The target is a single-stranded DNA-binding protein from Flavobacteriia, a type of protein that coats and protects exposed DNA strands. The site lies mainly across β-strands, where nonpolar side chains are bordered by acidic ones, and extends to the end of the chain shown. The binder is a helical miniprotein of 80 residues. All structures described here, and every gain, loss or lack of change in binding, are computed rather than measured.

Target sequence: MNHVNLIGKVSSAPTFTQLNDGRKIAKFSMSTKEIYLDAEGKTKTRNNWHLLTAWGRWIKVLEELGQVGSEMAIEGKLVSRFYNSNGQKKYVSEVEVNDIILM

Starting binder sequence: GLEFWLRVLRHVAASPNLSEAQRREALRRVFRRIYRLLGDPHMKATAARLARRLAGLPSREDRLAEAARVIREVRRRARQ

Folding the sequences together gives this model.
């Protein structure tokens, strides 16, 4: 099972890249609010930041409605991307979007 | 899971940022997910009907009350 659910706000404007095969990929970020207990058992909040990628039908949605501050629910999956930089691999975890609900 | 989509339902019902048409489309997709999880053989028709009814309520308070009623019904069905 690889399933990610997010409710939050767009935190960076989507960027769009055309691939050599003609497909567009959108990359953007979201913030989510997390409630947790500290070491003394007190309730605290913090923001978490997530990288997202989307393809296909979501390109037009993000172009038109994906501005910073837009509230969204996301269903997707966690995907690790590997980058080679000067002989070293870097691993970046991103959420690949399956569904977007505007809120 | 099911509780995630129930939370999304409340957000869409309450949102001040959606037109009636936008809310109806978002709700149709949310309800379709909910009733698919319930195993409803008529989930598409159920989703369209509930989305139209809820999005057509002009006041936020009425939309939230209707969402709460649907959530209670969904939770009841989930226990069967």
């Amino acid at each position: 099972m690889n399933h990610v659910n997010l409710i939050g706000k767009v935190s960076s404007a989507p960027t769009f890249t055309q691939l050599n095969d003609g497909r567009k990929i959108a990359k953007f970020s979201m913030s989510t609010k997390e409630i947790y207990l500290d070491a003394e058992g007190k309730t605290k909040t913090r923001n978490n930041w997530h990288l997202l990628t989307a393809w296909g039908r979501w390109i037009k949605v993000l172009e038109e409605l994906g501005q910073v501050g837009s509230e969204m629910a996301i269903e997707g999956k966690l995907v690790s991307r590997f980058y080679n930089s000067n002989g070293q691999k870097k691993y970046v975890s991103e959420v690949e979007v399956n569904d977007i609900i505007l809120m | 899971g099911l509780e995630f989509w129930l939370r999304v339902l409340r957000h869409v019902a309450a949102s001040p940022n959606l037109s009636e048409a936008q809310r109806r489309e978002a709700l149709r997709r949310v309800f379709r997910r909910i009733y698919r999880l319930l195993g409803d053989p008529h989930m598409k028709a159920t989703a369209a009907r509930l989305a139209r009814r809820l999005a057509g309520l002009p006041s936020r308070e009425d939309r939230l009350a209707e969402a709460a009623r649907v959530i209670r019904e969904v939770r009841r069905r989930a226990r069967q």

The binder's first helix lays Phe4, Trp5, Arg7, Val8 and His11 across a surface that includes target Ile7 and Ile101. Ser15 and Leu18, in the following loop, meet target Met103, and the second helix contributes Arg29, Val30 and Arg33. Each variant is made from the running best, initially this design, and compared with it. All mutations are in the binder.

The first variant is Arg7Tyr/Arg33Asn. Arg7 rests against target Ile7, while Arg33 forms salt bridges with target Glu75 and Asp99. Predicted affinity is lower, and the starting design stays. Tyr7 still meets target Ile7, but binder Val8 and His11 lose touch with it, and Asn33 only grazes the acidic pair. A short, neutral amide cannot replace a long, charged side chain, which may explain part of the loss.

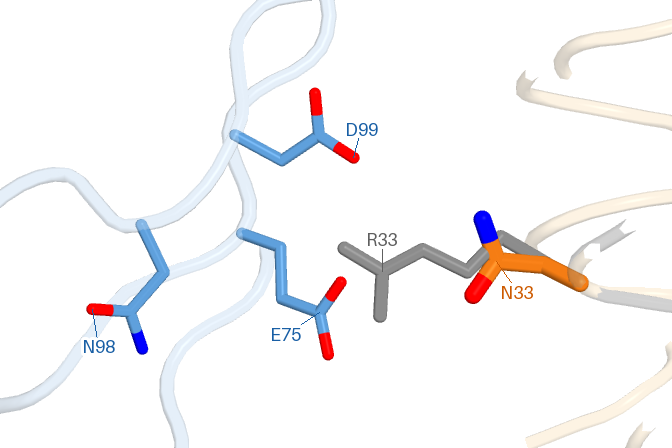
Arg33Asn near target Glu75, Asn98 and Asp99, with the old side chain gray, the new one orange and target residues blue, as in all close-ups. Here and below, any dashes link polar atoms that lie close in one sampled model; the text follows the consensus of the predictions, so the two can differ.

Arg29Gln/Val30Ala/Arg33His alters the second helix. Besides the salt bridges of Arg33, it involves Val30, which touches target Ile101, and Arg29, which lies against target Trp58 and Ile101, pairs with Asp99 and hydrogen-bonds to the backbone of Ile100. This variant is a much poorer predicted binder and is discarded. It has no reliable placement on the target, plausibly because both positive charges and some nonpolar surface go at once.

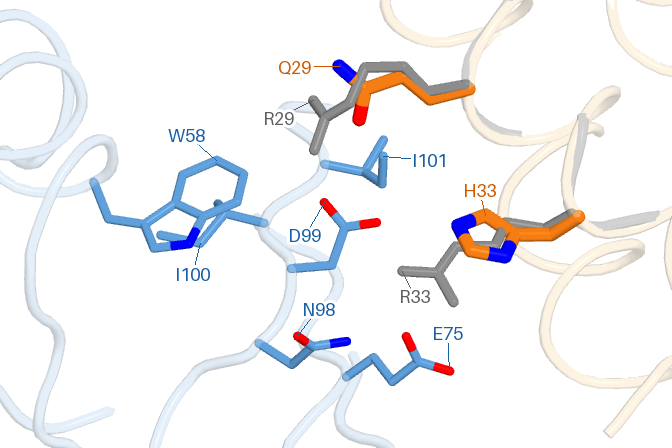
Arg29Gln and Arg33His laid onto the earlier pose, with target Trp58, Glu75, Asp99 and Ile101.

In His11Tyr/Ser15Gln, the original histidine touches target Ile7 and Met103, and the serine hydrogen-bonds to the Met103 backbone. Predicted affinity is essentially unchanged, so the starting design remains the running best. Both new side chains hydrogen-bond to target Glu71, and the binder shifts. Its Phe4 gains contact with target Leu6 and Ile74, but its Val8 leaves Ile101, Leu18 leaves Met103 and Arg29 loses its salt bridge. Gains and losses appear to cancel.

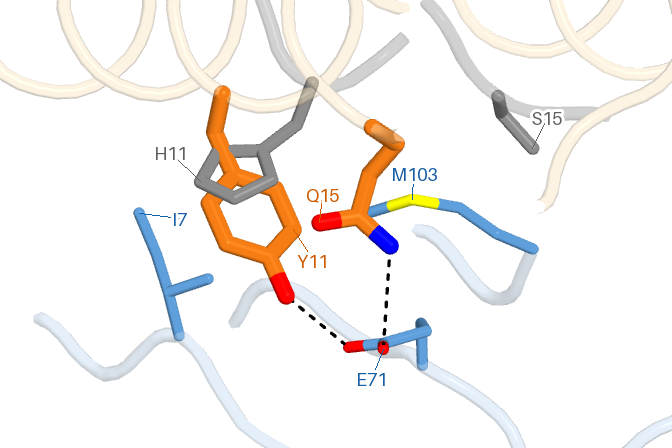
His11Tyr and Ser15Gln with target Ile7, Glu71 and Met103.

Phe4Glu/Trp5His replaces the aromatic pair of the first helix, where Phe4 covers target Asn5 and Ile7 and Trp5 covers target Glu75 and Ile101. The variant comes out far behind in the prediction and is dropped. Its position is uncertain, but smaller, polar side chains would probably shield the isoleucines poorly.

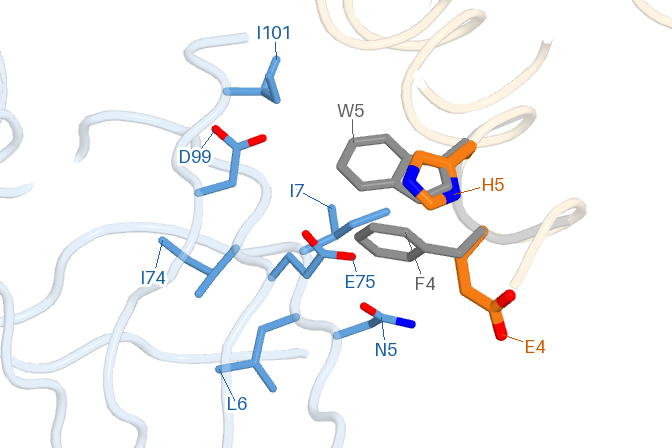
Phe4Glu and Trp5His laid onto the earlier pose, with target Asn5, Ile7, Glu75 and Ile101.

Val12Ala/Arg33Ser shortens a valine that only brushes target residues 101 to 103, together with the arginine that pairs with target Glu75 and Asp99. The result is expected to be a weaker binder and is not kept. No dependable pose emerges. Losing the salt bridges is a likely cost, although the smaller side chain at position 12 may also matter.

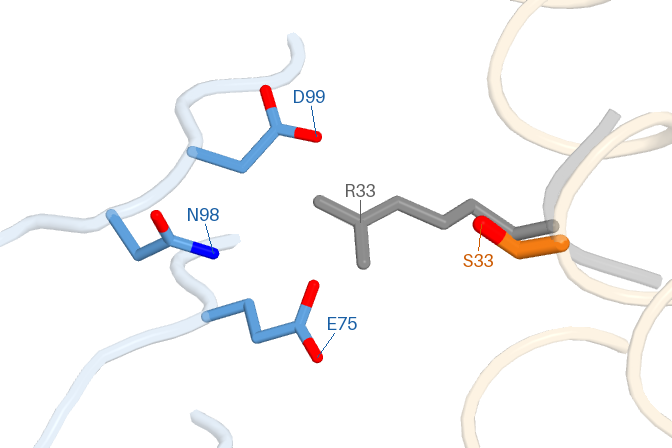
Arg33Ser with target Glu75, Asn98 and Asp99.

Phe4Leu/Ala26Val/Arg33Ile changes the ring over target Asn5 and Ile7, an alanine just within reach of target Ile101 and Leu102, and the salt-bridging arginine. Predicted affinity is much lower, leaving the starting design in place. The model cannot settle on an arrangement. All three replacements are nonpolar, which suggests that hydrophobicity cannot stand in for shape and charge here.

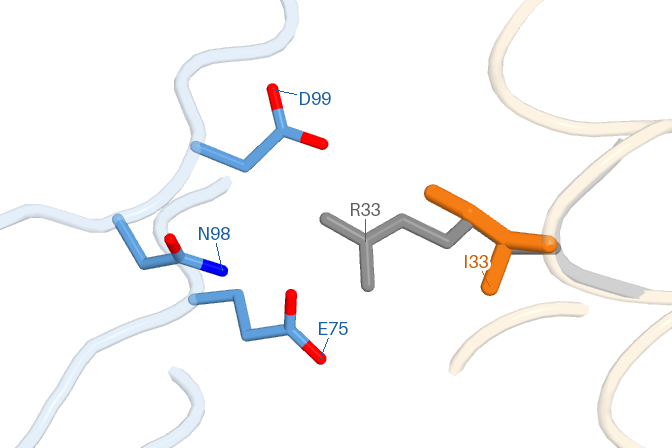
Arg33Ile laid onto the earlier pose, with target Glu75, Asn98 and Asp99.

His11Arg/Thr46Ile pairs a mutation of the histidine beside target Ile7 and Met103 with one in the third helix, where Thr46 has no lasting target contact. This is a better predicted binder and becomes the running best. Arg11 stays against Met103 and reaches target Glu71 to form a salt bridge, as suits a side chain with a hydrocarbon stem and a charged tip. Ile46 stays clear of the target, making Arg11 the likelier cause, although the two are not tested separately.

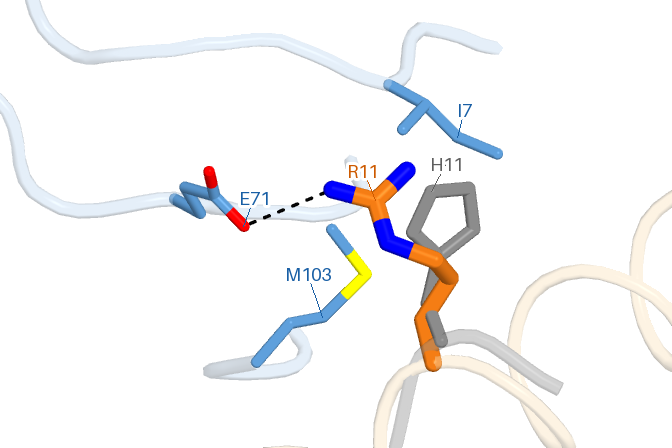
His11Arg with target Ile7, Glu71 and Met103.

Ala26Ser adds a hydroxyl to the second-helix alanine that grazes target Ile101 and Leu102. Predicted affinity is higher, and the mutation is carried forward. Ser26 hydrogen-bonds to the backbone of target Leu102. As the only mutation, it earns the credit, probably because it supplies a polar partner for that backbone while adding little bulk.

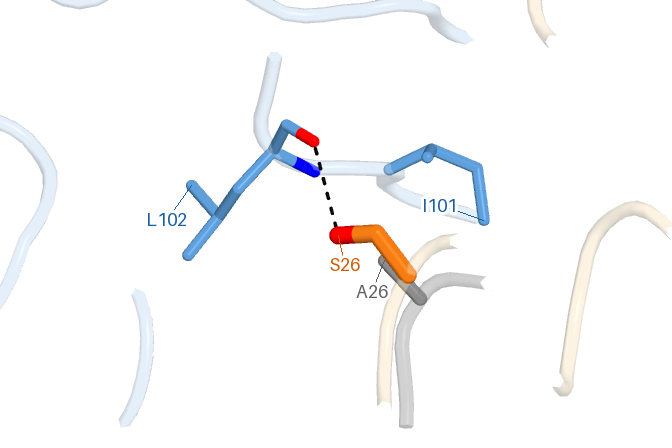
Ala26Ser with target Ile101 and Leu102.

Ser15Asn/Ser26Leu/Ser59Gly replaces three serines. Ser15 and Ser26 bond to the backbones of target Met103 and Leu102, respectively, while Ser59 sits in a loop with no steady target contact. The variant is expected to be a far weaker binder and is set aside. It finds no convincing pose. Leucine cannot make the hydrogen bond of Ser26, and asparagine may not fit the geometry of Ser15.

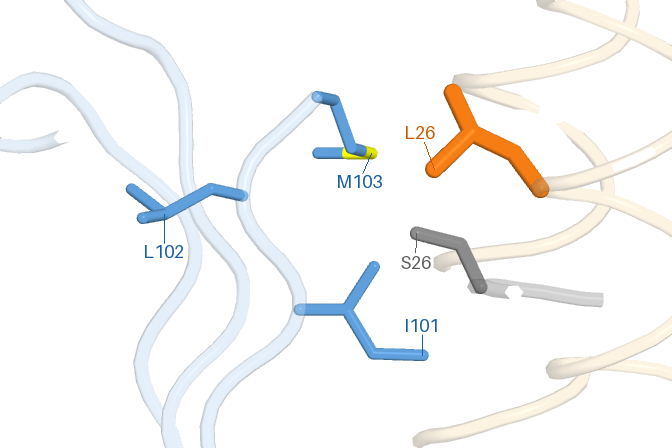
Ser26Leu with target Ile101, Leu102 and Met103.

Trp5Leu/Gln22Met/Ser26Trp involves the tryptophan over target Glu75 and Ile101, a glutamine that skims target Leu65, and the serine bonded to target Leu102. It falls far behind in the prediction, and the running best stands. With no trustworthy placement, the reason is conjectural: Leu5 offers less surface, and Trp26 may be too large for a spot so near the target backbone.

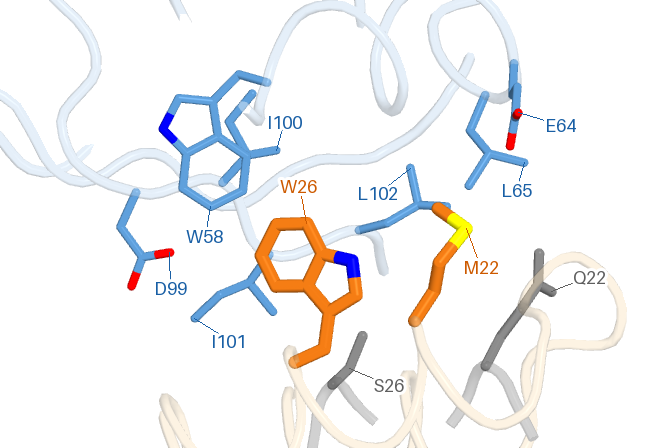
Ser26Trp and Gln22Met with target Trp58, Leu65, Ile101 and Leu102.

Phe4Tyr/Arg11Leu/Arg33Ala modifies the ring over target Asn5 and Ile7 and removes the arginines paired with target Glu71 and with Glu75 and Asp99. Predicted affinity is far lower, so none of these is retained. Tyr4 keeps the ring's contacts and adds a hydrogen bond to the backbone of target Ile74, and Leu11 meets target Ile7 and Met103. Ala33, however, has no steady partner. The lost salt bridges may outweigh the new contacts, so tyrosine itself is not necessarily at fault.

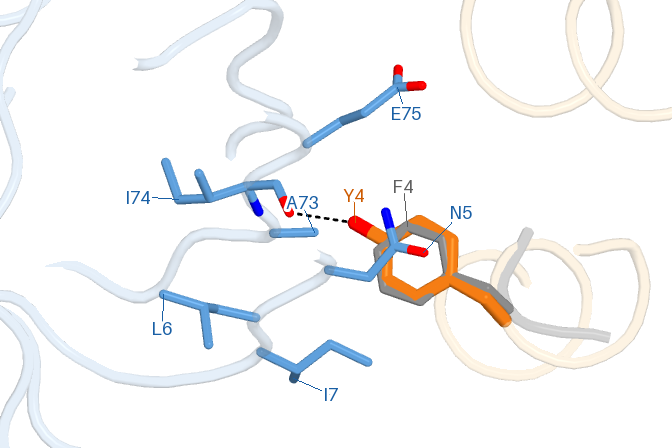
Phe4Tyr with target Asn5, Ile7 and Ile74.

Gly1Ala/Phe4Lys changes the first residue, which lightly contacts target Asn5, and the phenylalanine against target Asn5 and Ile7. This is a much poorer predicted binder and is not adopted. Ala1 makes no lasting contact, and Lys4 keeps only Ile7. Binder Val8 gains target Met103 but loses Ile101, Arg7 and Leu18 also lose contacts, and Arg29 comes close to the like charge of target Arg57. The flat ring may help hold the whole binder in register.

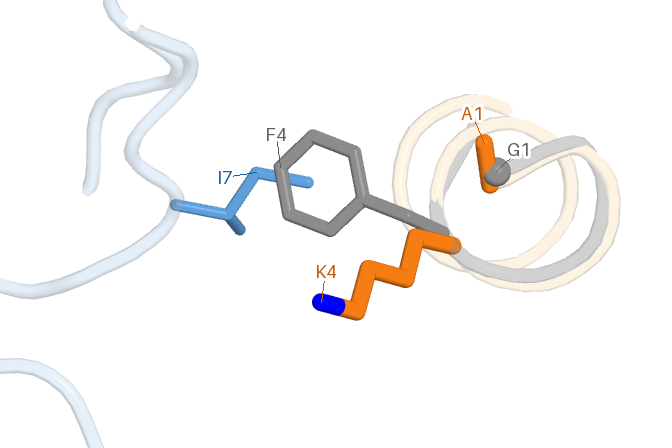
Phe4Lys and Gly1Ala with target Ile7, the old binder laid onto the new pose.

Phe4Leu/Val12Phe removes the ring beside target Asn5 and Ile7 and puts one in place of Val12, which in the running best touches target Met103. The variant is expected to bind far more weakly and is discarded. Its pose is unresolved. Leucine may cover too little at position 4, phenylalanine may crowd position 12, or both.

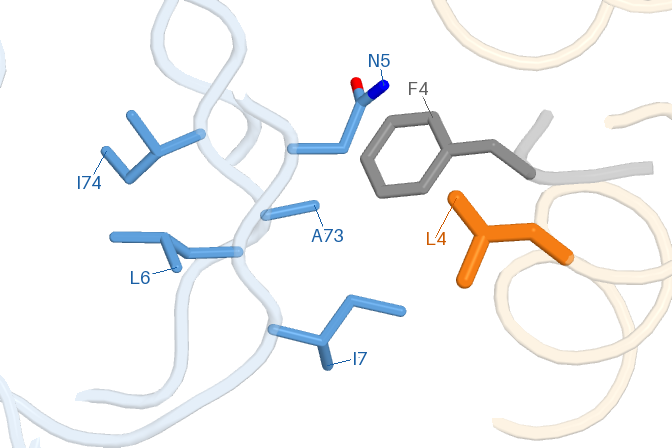
Phe4Leu with target Asn5, Ile7 and Ala73.

Phe4Ser/Ser26Tyr/Arg33Glu alters the residues facing target Asn5 and Ile7, the Leu102 backbone, and the Glu75 and Asp99 pair. In the prediction it comes out far behind, and the running best is unchanged. No credible pose is found. Each mutation could contribute: Ser4 gives up nonpolar surface, Tyr26 adds bulk, and Glu33 would bring negative charge to an acidic patch.

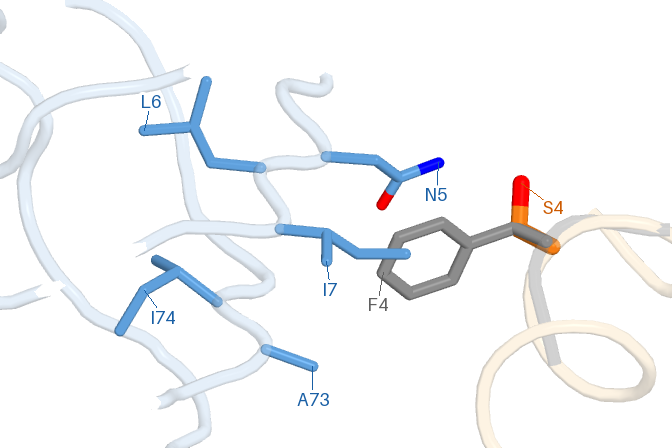
Phe4Ser laid onto the earlier pose, with target Asn5, Ile7 and Ala73.

Val12Met/Ser26Thr makes conservative changes to the valine against target Met103 and the serine bonded to the backbone of target Leu102. Predicted affinity is much lower, and the variant is dropped. Met12 still meets Met103, but Thr26 leans on target Ile101 and lacks the hydrogen bond. Binder Leu18 loses target Leu102, and Arg29 no longer lies against target Trp58 and Ile101. Threonine's extra methyl may disturb a close fit, though the longer methionine could share responsibility.

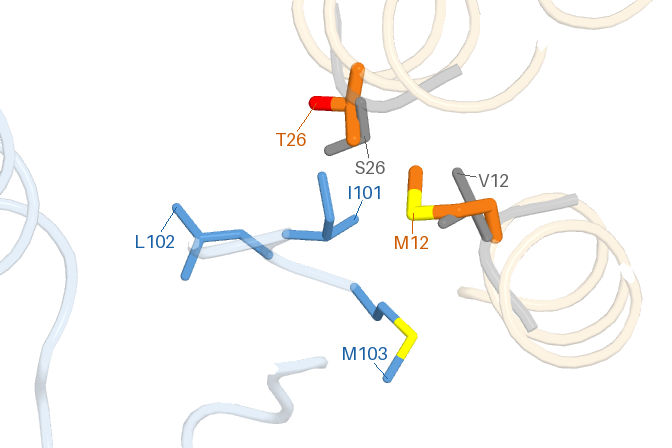
Val12Met and Ser26Thr with target Ile101, Leu102 and Met103.

Arg7Glu/Glu20Arg/Leu27Ala reverses the charge of the residue resting on target Ile7 and changes two second-helix residues that have no steady target contact. The variant is expected to be a stronger binder and becomes the running best. Glu7 still touches Ile7, while Arg20 and Ala27 remain off the interface. Binder Arg11 gains contact with target Ile7 but gives up its salt bridge to Glu71. These contacts do not clearly explain the gain, and no single mutation can be credited.

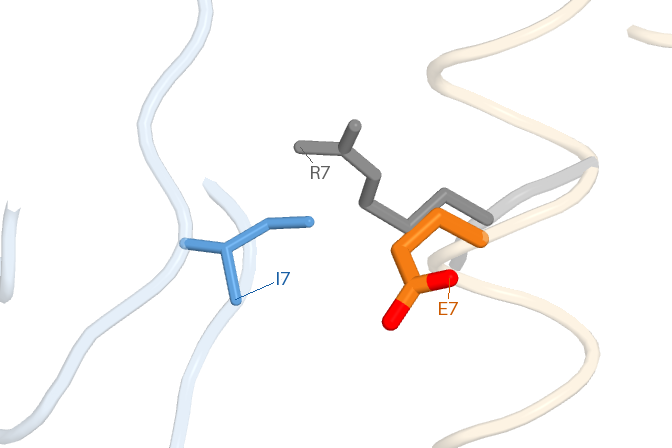
Arg7Glu with target Ile7.

This last variant is the best overall. It carries Arg7Glu/His11Arg/Glu20Arg/Ala26Ser/Leu27Ala/Thr46Ile, is a far better predicted binder than the starting design, and has a confidently modelled interface.

Final binder sequence: GLEFWLEVLRRVAASPNLSRAQRRESARRVFRRIYRLLGDPHMKAIAARLARRLAGLPSREDRLAEAARVIREVRRRARQ

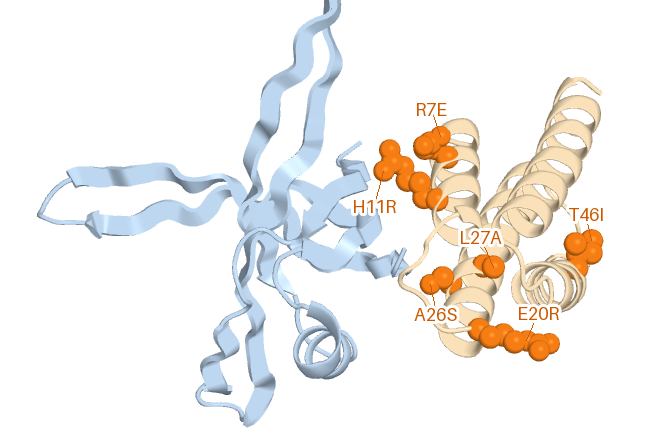
The final complex, with the target pale blue, the binder pale orange and side chains that differ from the start as orange spheres.

For this target, the predictions favor close nonpolar coverage of Ile7, Ala73, Ile101 and Met103. The binder provides it with aromatic rings at positions 4 and 5, compact valines at 8, 12 and 30, and Leu18. Arginine suits position 11, where it lies against target Ile7 and Met103 and its salt bridge appears dispensable. Position 7 can touch target Ile7 while carrying either charge.

The predictions also favor small hydrogen-bonding side chains beside the target's terminal backbone, with binder Ser15 at Met103 and Ser26 at Leu102. Serine at 26 has the most direct support, since it is tested alone. Long, positive side chains are preferred at binder positions 29 and 33, facing target Asp99 and Glu75, with Arg29 also reaching Trp58 and the Ile100 backbone. The changes to avoid, judging from variants that combine several mutations, are removing the rings at 4 and 5, placing anything larger than serine at 26, and giving up the arginines that face the acidic patch.